The binder covered a surface of UPF0102 protein DRJ61_00165, from Acidobacteriota, made up of a largely hydrophobic helix face and a neighbouring strand, bordered by arginines.

Target sequence: MKRRSFGRFGEWAALLWLLIRGYRLRHRNWRGPSGELDLVMSRRGEIVFVEVKARSSGDFGGALGAVNRSKQAALARTASAYLSRFTLWDRPCRFDVIAIERTGRGPGFRVTHQTNAFQPDLGRRM

Starting minibinder, 86 residues: MPKFKPTKEEIQKAVDYAKEVIKEYRPKEVERVIFYLPLNEDNPILVYIKMIPLNPEDGKEYTVNLTFFDDNSGQLHTKKVEVEVD

Structure prediction before any mutation:
């Protein structure tokens, strides 16, 4: 049984949140030519690319759950590579964001799931 | 594939954490948290906790749904308990 670092629980928490809600895991941390996809899930025939944001104590000033335009473009390019690699261009897809935040009173985390958080241009091919 | 089942110790620790959250917040509506369960410290188990108040006015009695996740098998196990906190 492998040892597991404590600092990486954000992605595991997001995965658990999604599994309970009927999503199925396709890949974790899939590395494409333009970057990495945190979670690739499916549900009811839709491919869902999930960006996981983990916030520590003391974060402030930024838009909670927002993904900036440069990151959105990188995710779009990586998602396009994924769809091509696995022959999934005929499937609907969307981009979600899951924010994992520590509760103020213990080791627990709250989960915020923003479905269809942004809609980048994928350069779809037919 | 063997079915995943949390140990009695793992269940009790999750129940104890749920009681601490309830004692602190006294939620009047359904509340949900995820936490790791650091047992033996090197292989924590993730637990999803859903706390459903039975009597919101006094904040003492809840149904607690625990869902344990085993990343080795990818399996889930759900346990319901009723809890009372002072």
């Amino acid at each position: 049984m492998k040892r597991r670092s404590f600092g990486r629980f954000g992605e595991w928490a997001a995965l658990l949140w999604l599994l309970i809600r009927g999503y199925r895991l396709r890949h974790r941390n899939w590395r494409g030519p333009s970057g990495e996809l945190d979670l690739v899930m499916s549900r009811r025939g839709e491919i869902v690319f999930v960006e996981v944001k983990a916030r520590s104590s003391g974060d402030f000033g930024g838009a909670l759950g927002a993904v900036n335009r440069s990151k959105q473009a990188a995710l779009a390019r990586t998602a396009s590579a994924y769809l091509s690699r696995f022959t999934l261009w005929d499937r609907p897809c969307r981009f979600d964001v899951i924010a994992i935040e520590r509760t103020g009173r213990g080791p627990g985390f709250r989960v915020t799931h923003q479905t269809n958080a942004f809609q980048p241009d994928l350069g779809r091919r037919m | 594939m063997p079915k995943f089942k949390p140990t009695k110790e793992e269940i009790q620790k999750a129940v104890d954490y749920a009681k601490e959250v309830i004692k602190e917040y006294r939620p009047k509506e359904v509340e949900r948290v995820i936490f790791y369960l650091p047992l033996n410290e090197d292989n924590p188990i993730l637990v999803y906790i859903k706390m459903i108040p039975l009597n919101p006015e006094d904040g003492k009695e809840y149904t607690v749904n625990l869902t344990f996740f085993d990343d080795n098998s990818g399996q889930l196990h759900t346990k319901k308990v009723e809890v009372e906190v002072d």

The binder's three strands lay against the target helix from Phe9 to Arg21, while its first helix met the loop around target Arg105. All structures and changes in binding described here were computed, and none was confirmed by measurement.

The first candidate, E24V+D42R, was predicted to bind about as well as the start. In the binder's helix, Val24 gave up the salt bridge from Glu24 to target Arg105. Loop residue Asp42 had only grazed target Lys2 and Arg4, and Arg42 found no lasting partner. Neither original side chain seemed essential, and the start remained the working design.

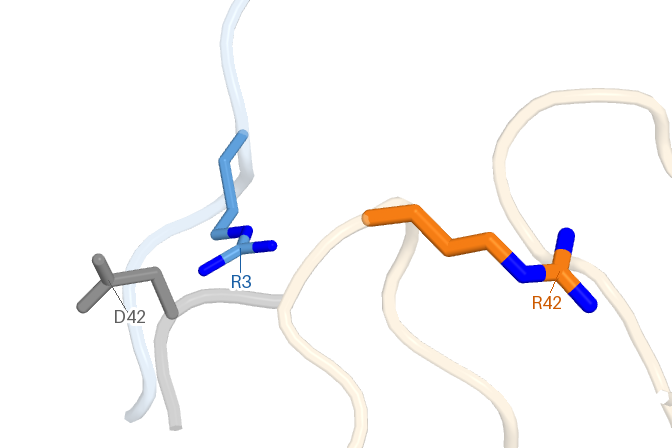
D42R near target Arg3, with the old binder laid onto the new pose, the old side chain in gray, the new in orange and the target's residues in blue. Throughout, dashed lines are the polar contacts of just the one model drawn; a bond that most other predictions lack is treated as absent in the text.

With R32E, in the first strand, predicted affinity rose. Binder Arg32 had held a positive charge close to target Arg21, whereas Glu32 formed a salt bridge with it. Turning repulsion into attraction probably outweighed two losses elsewhere: the packing of binder Glu24 against target Arg105, and the hydrogen bond from binder Tyr48 to target Arg21. R32E was carried forward.

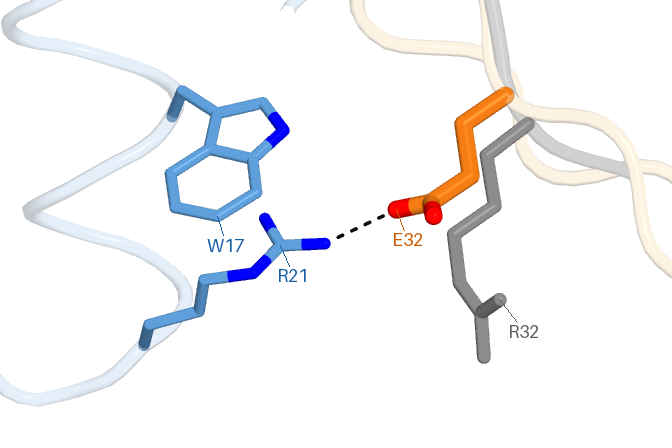
R32E beside target Trp17 and Arg21.

E41H left predicted binding essentially unchanged. Binder Glu41, in a loop, had merely brushed target Met1, and histidine made no persistent contact, so there was apparently little to lose. The replacement was not kept.

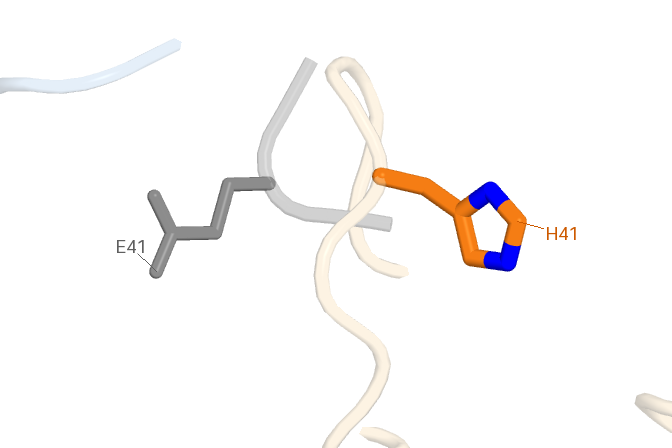
E41H, with the old binder laid onto the new pose and no target residue near enough to draw.

The candidate carrying L46K was predicted to bind far worse. From the second strand, Leu46 had nestled among target Phe9, Trp12, Ala13 and Leu16, and with lysine the binder could no longer be placed reliably. The likely cause was the cost of burying a charge among nonpolar groups. Leucine stayed.

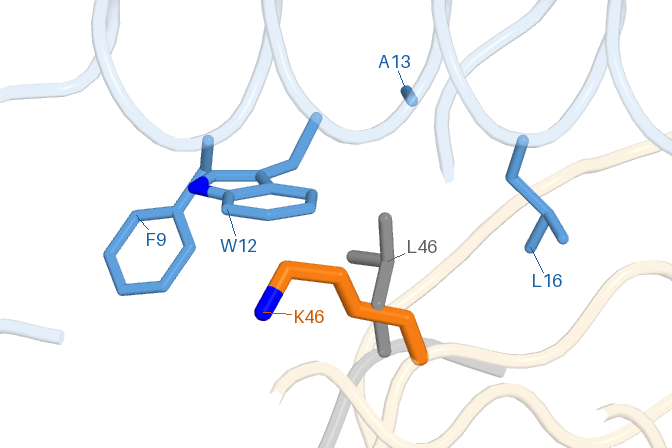
L46K among target Phe9, Trp12, Ala13 and Leu16.

Under Y48K+T67Y, the modelled interface deteriorated sharply. On adjacent binder strands, Tyr48 had covered target Leu16 and Ile20, and Thr67 had also touched Ile20. No trustworthy pose emerged for the pair, which was dropped. A charge on this hydrophobic patch, crowding by the larger residue at 67, or both could have been responsible.

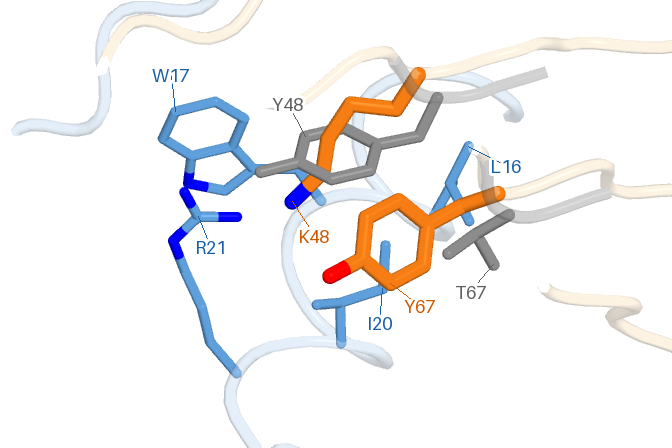
Y48K+T67Y with target Leu16, Trp17, Ile20 and Arg21.

F69L, in the third strand, made predicted binding much weaker. Phe69 had spanned target Trp12, Leu16 and Leu19, but leucine reached only Trp12 and Leu16. Binder Leu76 picked up target Leu19, evidently without making good the loss. The broad aromatic ring seemed to fit this stretch of helix better and was retained.

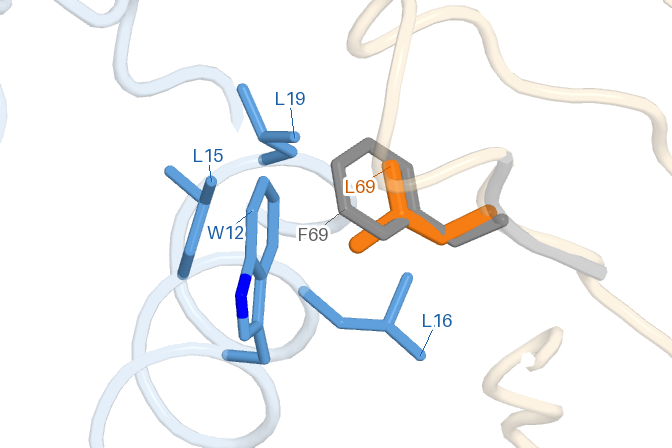
F69L against target Trp12, Leu15, Leu16 and Leu19.

Y36L+Y48Q was far inferior to the working design by the score and was set aside. Binder Tyr36, in the first strand, had rested on target Phe9, and binder Tyr48 on target Leu16 and Ile20. Without these rings the binder's position was uncertain. Lost hydrophobic coverage was a plausible reason, though the share of each replacement could not be separated.

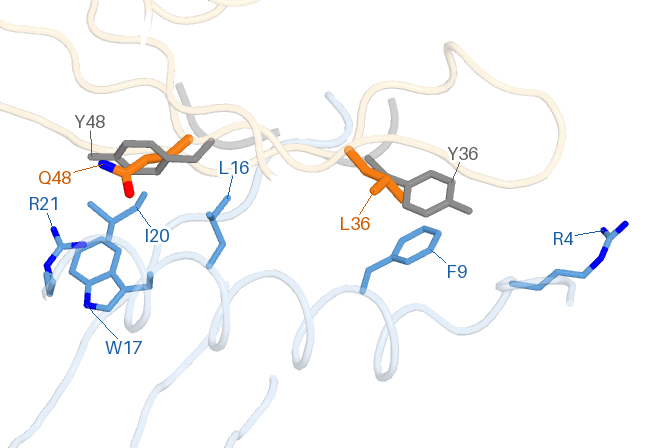
Y36L+Y48Q with target residues including Phe9, Leu16, Trp17 and Ile20.

When Y48V was tried alone, predicted affinity fell steeply. The packing of Tyr48 against target Leu16 and Ile20 gave way to a complex that could not be modelled with confidence. Valine is nonpolar but short and branched, which suggested that this position needed reach or a flat shape more than hydrophobicity alone. The working design was unchanged.

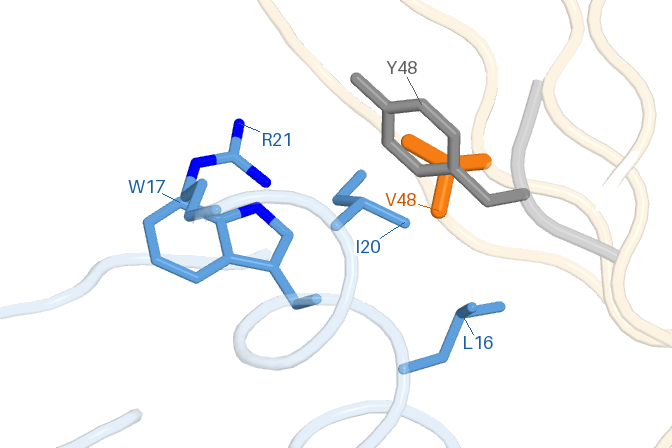
Y48V facing target Leu16, Trp17, Ile20 and Arg21.

The next candidate, Y25E+Y48H, was predicted to bind better. In the binder's helix, Tyr25 had only skimmed target Thr103 and Arg105, whereas Glu25 formed a salt bridge with target Arg110. His48 preserved the packing against target Leu16 and Ile20, and binder Val33 gained contact with target Gly108. The new charge pair may have helped while the smaller ring stood in for tyrosine, but neither replacement was tested alone. Both joined R32E in the working design.

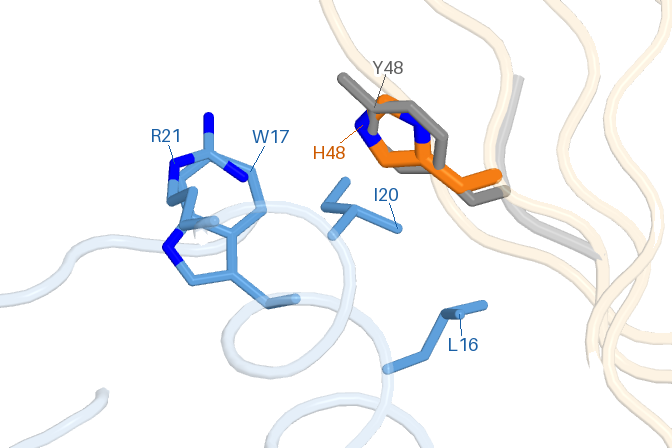
Y48H facing target Leu16, Trp17, Ile20 and Arg21.

Predicted binding was weaker with V47L, in the second strand. Valine and leucine alike made only marginal contact with target Leu16, although binder Tyr17 lost its hydrogen bond to the backbone of target Gly108. The contacts at position 47 did not explain the decline, and valine was kept.

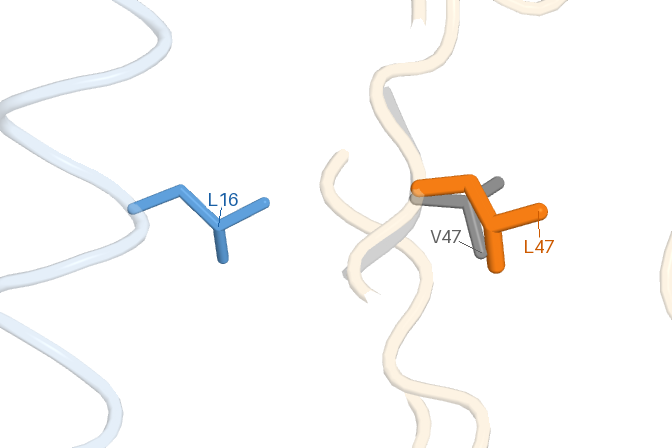
V47L near target Leu16.

E31Q came out about level by the score. In the first strand, Glu31 had formed a salt bridge with target Arg110, and Gln31 instead hydrogen-bonded to that arginine and lay against it. A neutral polar partner appeared sufficient here, but the working design kept glutamate.

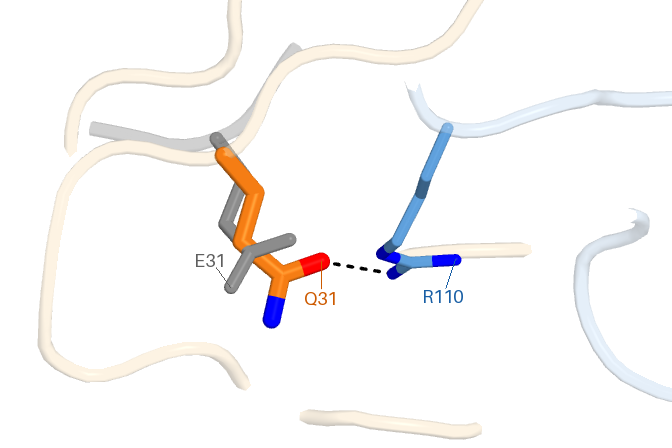
E31Q beside target Arg110.

With H48M, the modelled interface deteriorated. Binder His48 had touched both Leu16 and Ile20 of the target, while methionine held only Ile20. Together with the valine result, this suggested that a flat ring bridged these residues better than an aliphatic chain. Histidine remained.

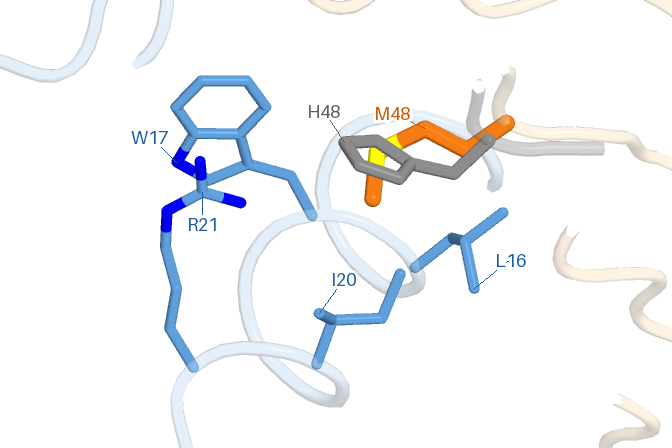
H48M facing target Leu16, Trp17, Ile20 and Arg21.

I34Q+L46R was predicted to bind far worse and was discarded. Binder Ile34, in the first strand, had packed against target Ala13 and Trp17 and shared a backbone hydrogen bond with target Phe109. Binder Leu46 had contacted target Phe9, Trp12 and Leu16. The candidate had no dependable pose, probably because polar groups had entered the hydrophobic centre. This echoed L46K, but left the effect of I34Q itself unknown.

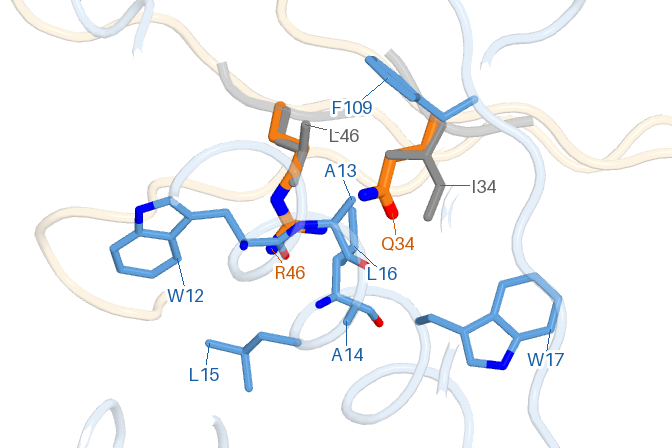
I34Q+L46R laid onto the earlier design's pose, with target residues including Trp12, Ala13, Leu16, Trp17 and Phe109.

After D42P, predicted affinity hardly moved. Aspartate and proline both made only glancing contact with target Met1, consistent with this binder loop lying at the fringe of the interface. The replacement was not adopted.

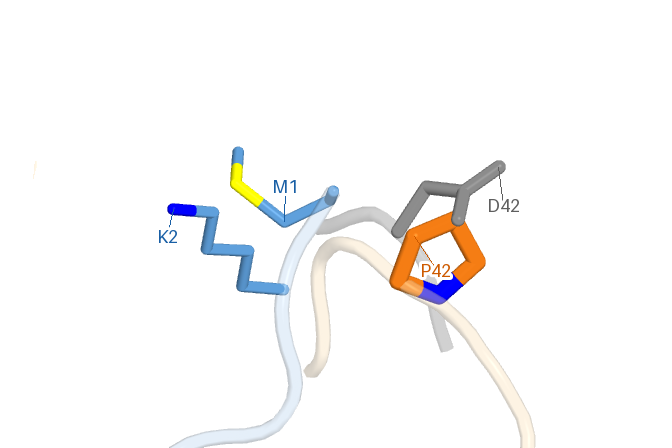
D42P near target Met1 and Lys2.

E32K made predicted binding much weaker. Lysine still lay against target Trp17, but the salt bridge to target Arg21 became a meeting of like charges. Elsewhere, binder Ile34 and Tyr36 gained contacts while Val33 and Leu46 lost some. Both arginine and lysine had now fared worse than glutamate, pointing to charge as the deciding property, and Glu32 stayed.

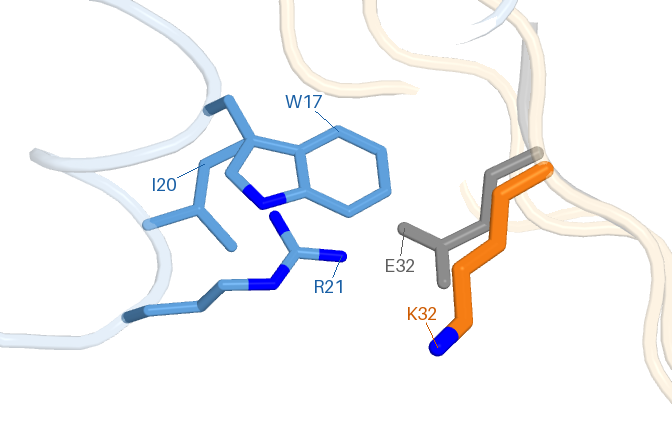
E32K with target Trp17, Ile20 and Arg21.

With D71L, in the loop after the third strand, the modelled interface improved greatly. Asp71 had lain against target Trp12, and leucine kept that contact while also reaching target Phe9. A nonpolar side chain presumably suited these rings better than a carboxylate, which is costly to withdraw from water. Binder Tyr17 also shifted, trading its contact with target Pro107 and hydrogen bond to Gly108 for hydrogen bonds to target Thr103 and the Arg105 backbone, and binder Val33 lost touch with Gly108. D71L was kept.

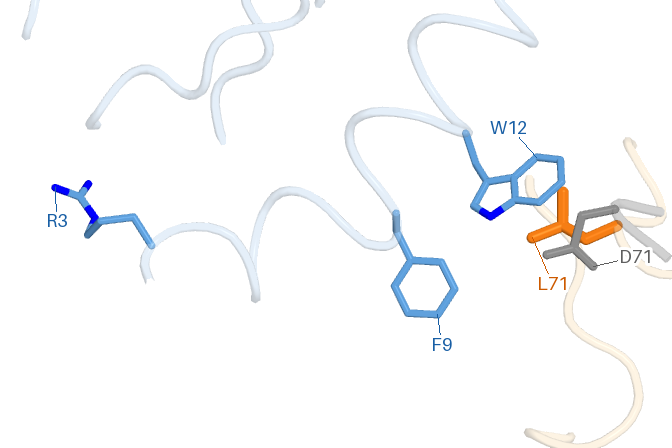
D71L with target Arg3, Phe9 and Trp12.

The best design overall was therefore Y25E+R32E+Y48H+D71L. It was predicted to bind far better than the start, and its interface was modelled with confidence.

Final sequence: MPKFKPTKEEIQKAVDYAKEVIKEERPKEVEEVIFYLPLNEDNPILVHIKMIPLNPEDGKEYTVNLTFFDLNSGQLHTKKVEVEVD

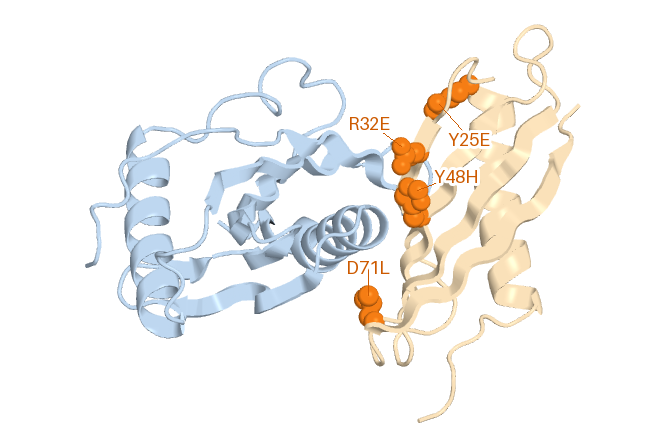
The whole final complex, with the target in pale blue, the binder in pale orange and the side chains that differ from the start as orange spheres.

For this target, the predictions favored broad hydrophobic coverage of the helix from Phe9 to Ile20. On the binder, that meant leucine at 46 and 71, phenylalanine at 69, and a flat ring, histidine or tyrosine, at 48. Binder Ile34 and Tyr36 added packing and backbone hydrogen bonds to target Phe109 and Pro107, and binder Thr67 met target Ile20, although none of these was varied alone.

Around that centre, the predictions favored partners for the target's arginines: most clearly glutamate at 32 facing Arg21, glutamate or glutamine at 31 facing Arg110, and possibly glutamate at 25, which in the final model paired with both Arg105 and Arg110. They disfavored positive charge at binder positions 32 and 46, aliphatic substitutes for the rings at 48 and 69, and leucine at 47, while the replacements tried at loop positions 41 and 42 made little difference.